Reading a nanobody interface on a DUF2442 domain-containing protein

The target is a DUF2442 domain-containing protein from Gammaproteobacteria, and the binder is a nanobody.

Target sequence: MKLQSFQNTGFRFSLLFADGKNIMTDLQPLIGAHISEEDLASVRIDPDWGCLEFRDGAVDIEPATLYRYAANHRANHYDSQAA

Starting nanobody: QVQLVESGGGSVQAGGSLRLSCAASGNTFSIYNMGWFRQAPGKEREGVAALRTGSGRTYYADSVKGRFTVSLDNAKNTVYLQMNSLKPEDTALYYCAASKNRGVLSWGDEGEYDYWGQGTQVTVSA

Backbone model:
């Protein structure tokens, strides 16, 4: 599932996927070992591959992996879900 | 459980071409990334090129963009590095590497790669 657009504050991302789902997630556990908070200024979607990338392509995230991670690690306002 | 065997190294004059090969064997379906690193005498080993085995996305160091092409033959589990317009600065021991890391890739970091070949020497004379 390709990423369509995003917004972020630090490592907290709002991700819009091509299936229409908008998922908020903390990416720190996924990418924090690879990039610093300062590196987040370079975040973009690569138009050819549909992947989220950092440091001018030095680090990227496979779209299917991002989708699965986000779906399993919904942030804050989704943490109050019914049991 | 994955073995990588490099071949194709040698000596060539500046402006020449070489094609390196890296055949992977063993538990290769767990490999999500393959790449080439090089180490020149007195320098640290550096990333040259890499690819994701699934999507085919490729990565290149700025110093080789436009001259080198990495590719994969899935049927043979073999990654290639076509090196054109070679310069003396390309002289190095070239290593093939493979990564089990799915999803997030820091393509030029040695620590990302779980398996390494023994290296093949490329020497480019002026």
């Amino acid at each position: 599932m390709k990423l369509q657009s995003f917004q972020n504050t630090g490592f907290r991302f709002s991700l819009l996927f091509a299936d229409g789902k908008n998922i908020m997630t903390d990416l720190q556990p996924l990418i924090g070992a690879h990039i610093s908070e300062e590196d987040l200024a370079s975040v973009r979607i690569d138009p050819d591959w549909g992947c989220l990338e950092f440091r001018d392509g030095a680090v990227d995230i496979e779209p299917a992996t991002l989708y699965r991670y986000a779906a399993n690690h919904r942030a804050n306002h989704y943490d109050s879900q019914a049991a | 459980q994955v073995q990588l065997v490099e071949s194709g190294g040698g000596s060539v004059q500046a402006g020449g071409s070489l094609r390196l090969s890296c055949a992977a064997s063993g538990n290769t379906f767990s490999i999500y990334n393959m790449g080439w690193f090089r180490q020149a005498p007195g320098k640290e080993r550096e990333g040259v090129a890499a690819l994701r085995t699934g999507s085919g996305r490729t990565y290149y160091a700025d110093s080789v963009k436009g001259r080198f092409t990495v590719s994969l033959d899935n049927a043979k589990n073999t990654v290639y590095l076509q090196m054109n317009s070679l310069k003396p600065e390309d002289t190095a021991l070239y290593y093939c590497a493979a990564s089990k890391n799915r999803g997030v890739l820091s393509w030029g970091d040695e620590g990302e790669y779980d398996y390494w070949g023994q290296g093949t020497q490329v020497t480019v004379s002026a």

Structures and outcomes alike are computed, not measured: they are what a structure prediction model leads us to expect, and real binding may turn out differently.

What happens if two greasy residues in the nanobody's third binding loop, CDR3, grow larger? The first step makes the replacements Val104Ile/Leu105Phe. Val104 rests against the target's Leu30, Ile31, His34 and Ile61, while Leu105 pairs backbone to backbone with the target's Asp60. The pair performs about the same as the baseline in silico, so the starting design remains the baseline. Ile104 still lies against Ile31, His34 and Ile61 and now also reaches Ile35 and Val59, and Phe105 keeps the backbone pairing. Probably the swap is tolerated because isoleucine is as apolar as valine and only slightly bigger.

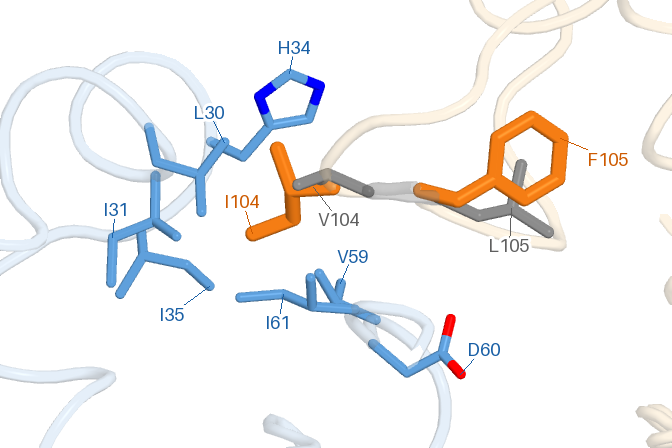
Val104Ile/Leu105Phe in close-up, with the old side chains gray, the new ones orange and the target's residues, including Leu30, Ile31, His34 and Ile61, blue. Throughout, dashed lines are the polar contacts of just the one model drawn; the text follows the consensus of the predictions, so the two can differ.

Does a glycine in the same loop have room for a side chain? Gly103 forms a backbone-to-backbone hydrogen bond with the target's Glu62, and nearby Glu112 hydrogen-bonds to the target's His34. This step tries Gly103Tyr/Glu112Gln. It underperforms the baseline in silico, and the baseline stays. Tyr103 lies against the target's Leu30, Thr65 and Tyr69, but the backbone bond to Glu62 is gone, and Gln112 holds no steady contact. The binder's Arg52 and Ser55 pick up new contacts with Glu62, evidently without making up the difference. The lost hydrogen bonds may explain the drop, though the two replacements cannot be told apart.

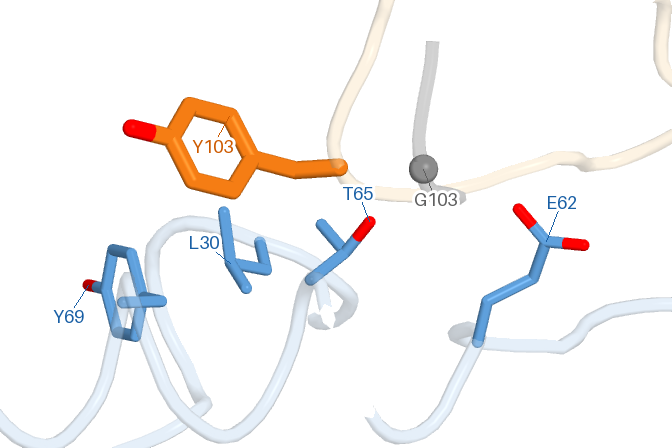
Gly103Tyr in close-up, with the target's Leu30, Glu62, Thr65 and Tyr69.

Would a ring without tyrosine's hydroxyl fare differently at 103? Here Gly103Phe comes with Trp107Val, still in CDR3. Gly103 has its backbone bond to Glu62; Trp107 pairs through its backbone with the target's Ala58 and also covers that residue with its side chain. The double replacement is expected to hurt badly, and the baseline is unchanged. The model no longer settles on a trustworthy placement, so no new contacts can be read. One plausible factor is size, since a bulky ring arrives where there was none and a large one shrinks.

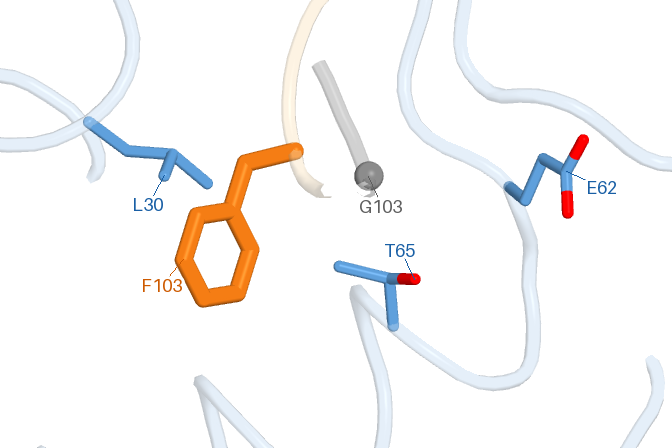
Gly103Phe in close-up, with the target's Leu30, Glu62 and Thr65.

What if a positive charge becomes a negative one? Arg57, in the second binding loop, CDR2, lies against the target's Asp46 and Trp49 and forms salt bridges with Glu53 and Asp60. Ser106, in CDR3, only grazes the target's His34, Arg55, Ala58 and Val59. The replacements are Arg57Glu/Ser106Met. In silico they underperform the baseline by a wide margin, and neither is kept. The predicted complex loses its definition, leaving no contacts to rely on. Charge offers a likely reason: a glutamate would face three acidic target residues that the arginine had been able to attract.

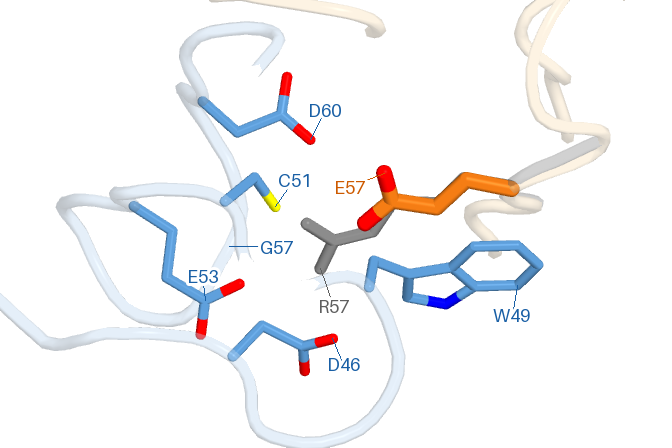
Arg57Glu, laid onto the earlier design's pose, with the target's Asp46, Trp49, Glu53 and Asp60.

Could an aromatic ring take over from that arginine, given that the target's Trp49 is close by? The next step tests Arg57Trp/Ser106Met on the same baseline, so the old contacts are those just described: Asp46, Trp49, Glu53 and Asp60 for Arg57, and a light touch for Ser106. The result again falls far below the baseline, which stands. No dependable pose emerges. Tryptophan can stack on another ring, but it carries no charge to answer the acids, which may be why it fails to substitute. Ser106Met is present in both steps, however, and could share the blame.

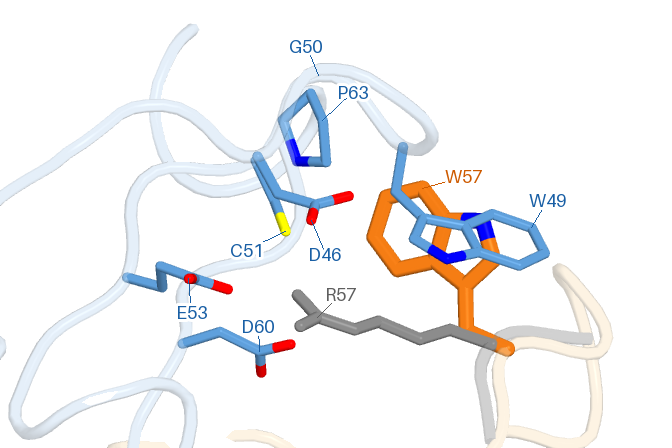
Arg57Trp, laid onto the earlier design's pose, with the target's Asp46, Trp49, Glu53 and Asp60.

What does an added positive charge do, two positions earlier in CDR2? Ser55 sits against the target's Trp49, and Tyr113, near the end of CDR3, has no steady contact with the target. The replacements are Ser55Arg/Tyr113Trp. Together they outperform the baseline in silico, so both are carried forward and the design holding them becomes the new baseline. The binder's Arg55 still lies on Trp49, hydrogen-bonds to that residue's backbone, and forms a salt bridge with the target's Glu62. The binder's Arg52 now bridges to Glu62 as well. The added charge opposite an acid is a reasonable explanation, while Trp113 still touches nothing steadily and its share is unknown.

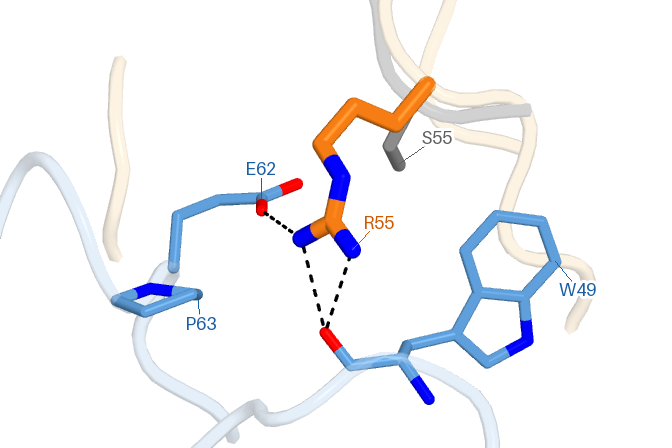
Ser55Arg in close-up, with the target's Trp49, Glu62 and Pro63.

With Arg55 in place, is Arg52 still needed? In the new baseline Arg52 forms salt bridges with the target's Asp60 and Glu62, and Gly56 just brushes Trp49. This step makes Arg52Ile/Gly56Lys, removing one positive charge and adding another a few positions along. The prediction is much worse than the baseline, which therefore remains. The binding pose is no longer confidently defined. Isoleucine cannot form a salt bridge, so the two acids probably lose a partner that Lys56 does not replace, although Lys56 may do harm of its own.

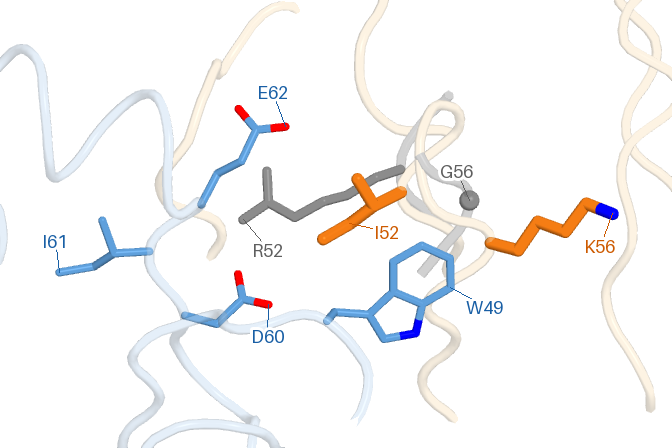
Arg52Ile/Gly56Lys in close-up, with the target's Trp49, Asp60, Ile61 and Glu62.

How much depends on the ring of Tyr59? This CDR2 residue lies against the target's Asp60 and hydrogen-bonds to it, while Ser106 rests on His34. The replacements tried are Tyr59Asn/Ser106Tyr, which take a ring from one loop and put one into the other. They are expected to hurt severely, and the baseline holds. The model offers no clear arrangement to inspect. Asparagine is polar but much smaller than tyrosine, so it may not cover Asp60 as well; the bulkier residue at 106 is an equally open suspect.

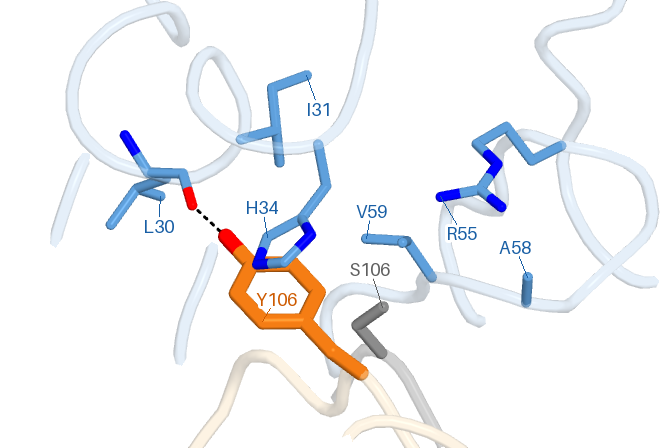
Ser106Tyr in close-up, with the target's His34, Arg55, Ala58 and Val59.

What about positions that touch nothing? Neither Lys100 nor Gly108, both in CDR3, has a steady contact with the target. The step replaces them as Lys100Glu/Gly108Gln. The result is on a par with the baseline in silico, and the baseline is left as it was. Glu100 remains without a contact, and Gln108 comes only lightly against the target's Ala58. Even a reversed charge seems to matter little at 100, presumably because no target residue is there to feel it strongly.

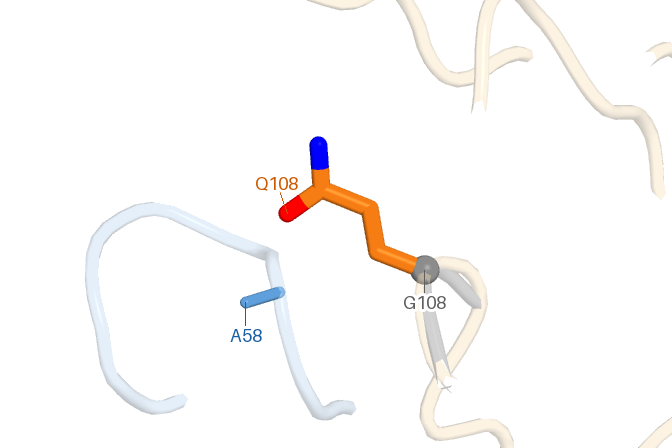
Gly108Gln in close-up, with the target's Ala58.

If Tyr59 needs a ring, will a different ring do? This step uses Tyr59Trp/Leu105Tyr. Tyr59 both covers and hydrogen-bonds to the target's Asp60, and Leu105 pairs with that same aspartate through its backbone. The pair underperforms the baseline heavily in silico and is dropped. No reliable contacts survive in the prediction. Tryptophan is larger than tyrosine and lacks its hydroxyl, which may cost something beside Asp60, but Leu105Tyr alters a neighboring contact at the same time.

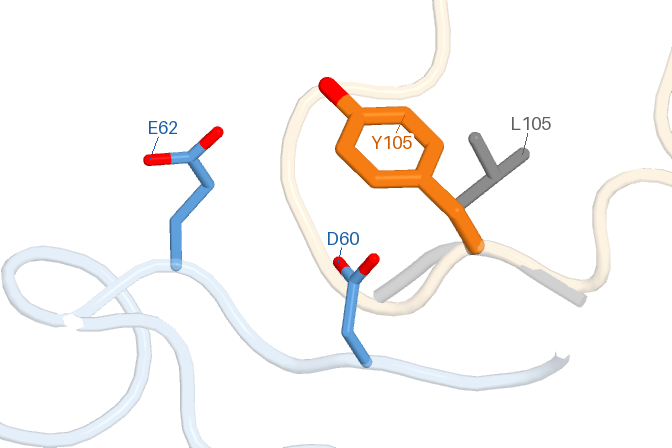
Leu105Tyr in close-up, with the target's Asp60 and Glu62.

Can phenylalanine stand in for Arg57? In the current baseline that arginine forms salt bridges with the target's Asp46, Glu53 and Asp60 and lies along Trp49. The replacements are Arg57Phe/Leu105Tyr, with Leu105 again giving up its place beside Asp60. The outcome is far poorer than the baseline, which is retained. The interface can no longer be placed with confidence. As with tryptophan at 57, an uncharged ring cannot balance the acids, which is the simplest reading of this step.

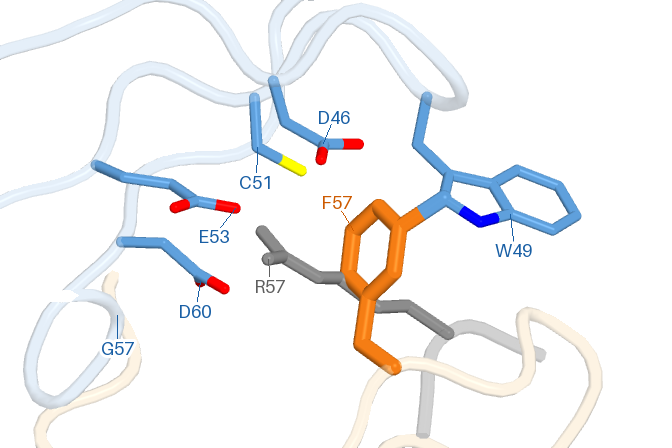
Arg57Phe paired with Leu105Tyr, showing position 57 with the target's Asp46, Trp49, Glu53 and Asp60.

Might a flexible, polar side chain suit position 103 better than an aromatic one? The step is Gly103Gln/Ser106Asn. Gly103 holds its backbone bond to Glu62, and Ser106 sits against His34. The double replacement is predicted to be much worse, and the baseline does not move. Yet the contacts look respectable: Gln103 keeps the backbone bond and adds contact with the target's Thr65, while Asn106 hydrogen-bonds to the target's Arg55 and touches Val59. Nothing in these contacts explains the large drop, a reminder that more contacts do not guarantee a better prediction.

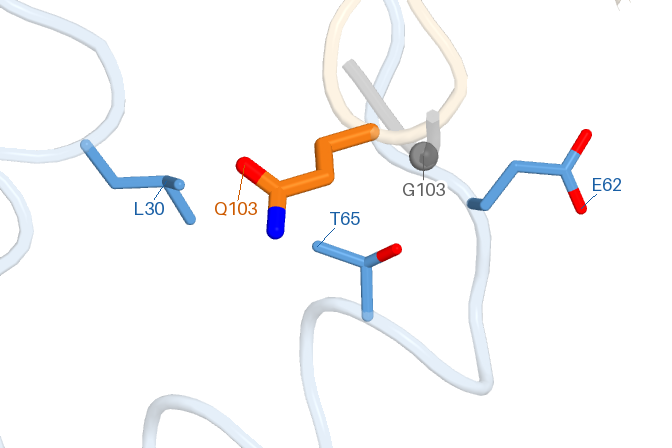
Gly103Gln in close-up, with the target's Leu30, Glu62 and Thr65.

Is even a very small side chain acceptable at 103? Serine is tested there in Gly103Ser/Val104Leu. Before the change, Gly103 bonds to Glu62 through its backbone and Val104 lies on the target's Leu30 and Ile61. The pair falls far short of the baseline in silico, so neither replacement is kept. The pose becomes too uncertain to read. Leucine is as apolar as valine, so lost greasiness is an unlikely cause; shape or the loss of glycine's flexibility could matter, but the step cannot separate them.

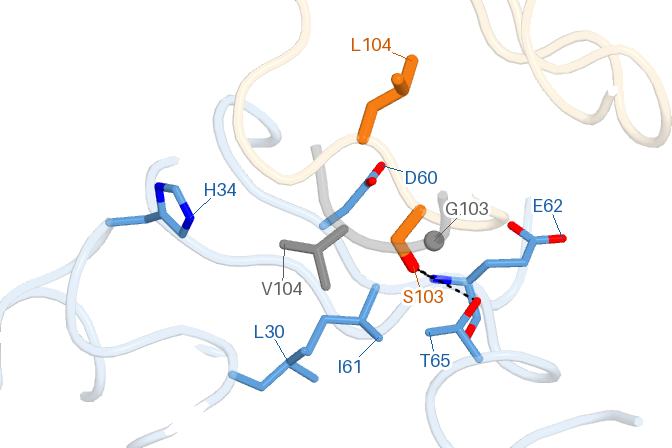
Gly103Ser/Val104Leu in close-up, with the target's Leu30, Ile61, Glu62 and Thr65.

Does Trp107 need to be aromatic, or merely large and greasy? Trp107 covers Ala58 and pairs with it through the backbone, and Gly56 makes only slight contact with Trp49. The replacements are Gly56Asp/Trp107Leu. They are expected to hurt greatly, and the baseline stays in force. No settled pose remains. Leucine offers less surface than tryptophan to cover Ala58, and Asp56 brings a negative charge to an acidic neighborhood; the second effect is perhaps the easier one to defend, but either could contribute.

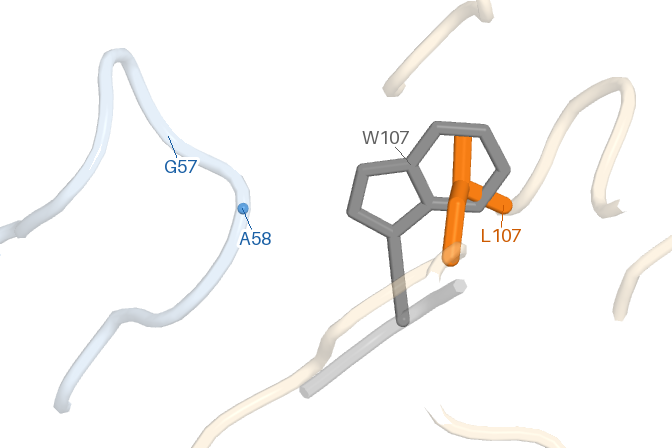
Trp107Leu, laid onto the earlier design's pose, with the target's Gly57 and Ala58.

Does Arg57Phe look any different with another partner? Now it is joined by Leu105Trp. Arg57 again gives up its salt bridges to Asp46, Glu53 and Asp60, and Leu105 its original side chain next to the backbone pairing with Asp60. In silico, the step again trails the baseline by a large margin, and nothing is carried forward. The model cannot place the complex confidently. The missing positive charge remains a sensible suspect, since it is common to both phenylalanine steps.

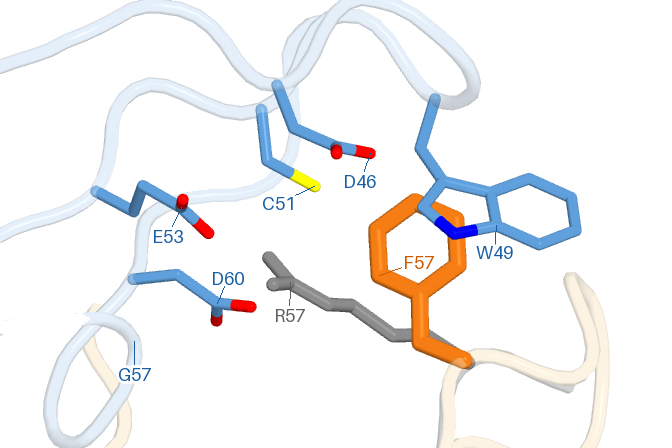
Arg57Phe paired with Leu105Trp, showing position 57 with the target's Asp46, Trp49, Glu53 and Asp60.

Phenylalanine has already been seen at 105, so what if it returns with a new neighbor? The step is Leu105Phe/Ser106His. Leu105 pairs with Asp60 through the backbone, and Ser106 rests on His34. The prediction is far worse than the baseline, which is kept. Phe105 retains its pairing, and His106 hydrogen-bonds to the target's Arg55 and touches Val59, but Gly103 loses its backbone bond to Glu62. Since Leu105Phe made little difference beside Val104Ile, suspicion leans toward His106, with the caution that the baseline has changed since then.

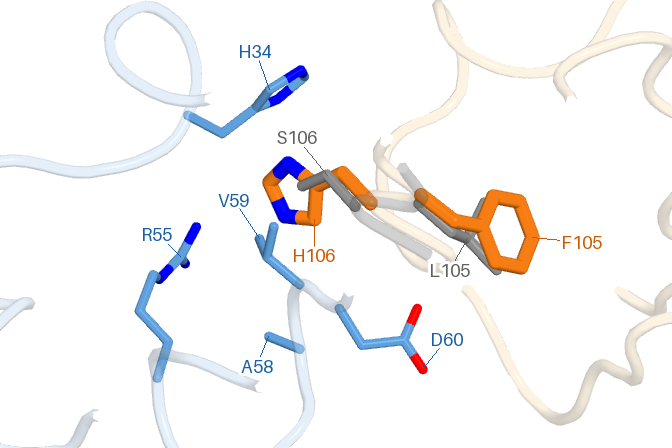
Leu105Phe/Ser106His in close-up, with the target's His34, Arg55, Val59 and Asp60.

What if an acidic residue near His34 becomes a small greasy one? Glu112 lies against the target's His34, and Gly108 touches nothing steadily. The replacements are Gly108Gln/Glu112Val. This design outperforms the baseline in silico, so both replacements join Arg55 and Trp113 in a new baseline. Val112 only skims His34, and Gln108 makes a slight contact with Ala58, so the contacts do not account for the gain. Gly108Gln changed little alongside Lys100Glu, which hints that Val112 matters more, without proving it.

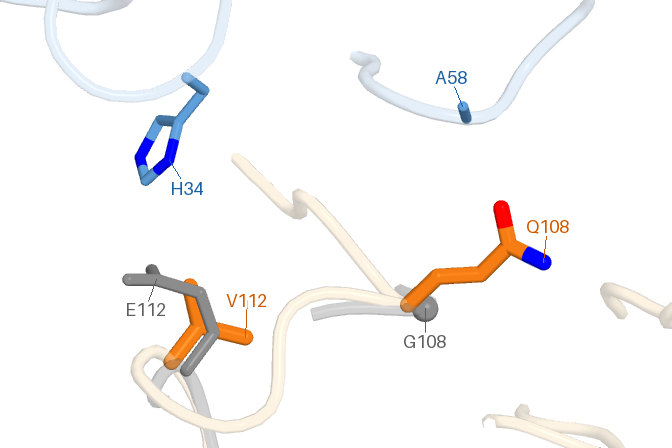
Gly108Gln/Glu112Val in close-up, with the target's His34 and Ala58.

Could histidine, which is polar and sometimes charged, replace Arg57? The step is Arg57His/Ser106Tyr. Arg57 has its contacts with Asp46, Trp49, Glu53 and Asp60, and Ser106 sits on His34. The pair underperforms in silico by a large margin, leaving the baseline intact. His57 keeps Trp49 and a hydrogen bond to Glu53 but loses Asp46 and Asp60. Tyr106 gains Val59 and a hydrogen bond to the target's Arg55, and the binder's Arg52 loses its hydrogen bond to the backbone of Asp60. Histidine is shorter than arginine and less reliably charged, which may be why it covers fewer of the acids.

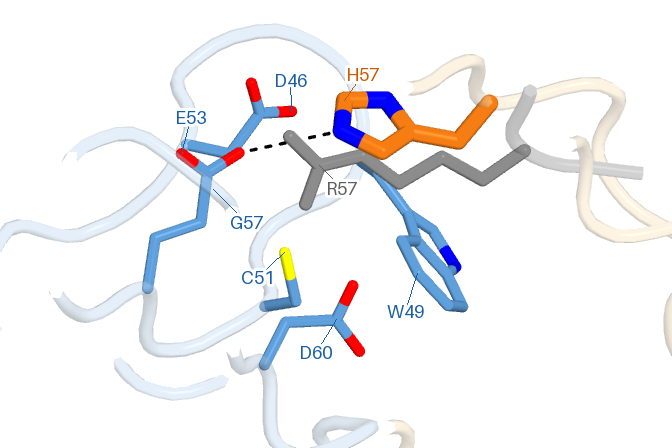
Arg57His in close-up, with the target's Asp46, Trp49, Glu53 and Asp60.

The best design overall therefore carries Ser55Arg, Gly108Gln, Glu112Val and Tyr113Trp, and it is predicted to be far better than the starting nanobody.

Final nanobody: QVQLVESGGGSVQAGGSLRLSCAASGNTFSIYNMGWFRQAPGKEREGVAALRTGRGRTYYADSVKGRFTVSLDNAKNTVYLQMNSLKPEDTALYYCAASKNRGVLSWQDEGVWDYWGQGTQVTVSA

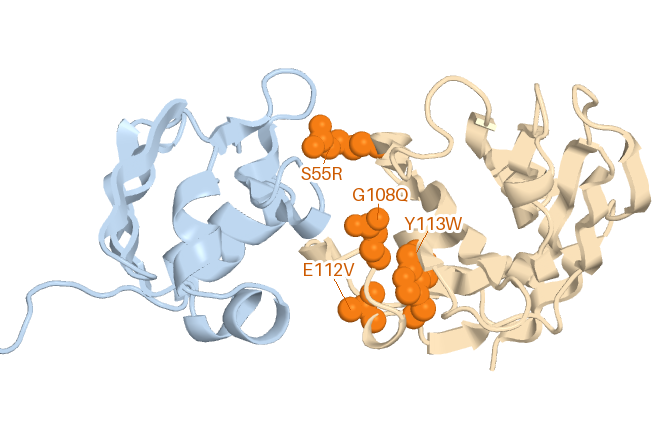
The whole final complex, with the target pale blue, the binder pale orange and the side chains that differ from the start shown as orange spheres.

What, then, does this target want from a binder? Above all, the predictions favor positive charge in CDR2. The target presents Asp46, Glu53, Asp60 and Glu62, and the binder answers with Arg52, Arg55 and Arg57. Glutamate, tryptophan, phenylalanine and histidine all accompany large losses at 57, and isoleucine does at 52, though always with a second replacement. Tyr59, beside Asp60, is best left as tyrosine on present evidence, since asparagine and tryptophan both appear in much worse designs.

In CDR3, the predictions favor glycine at 103, where tyrosine, phenylalanine, glutamine and serine all come with losses, and the small serine at 106, where methionine, tyrosine, asparagine and histidine do. Keep Trp107 over Ala58, and a compact apolar residue at 104, where valine works and isoleucine seems tolerated. At 105 the backbone pairing with Asp60 is the feature to protect; phenylalanine can preserve it, while tyrosine and tryptophan appear only in failing pairs. Valine at 112 is favored over glutamate, tentatively, and positions 100 and 108 look forgiving.

What to avoid is uncharged or negative residues facing the acidic patch, and added bulk at 103 or 106. Because every step changes two positions, these remain leanings of the predictions, best checked one replacement at a time.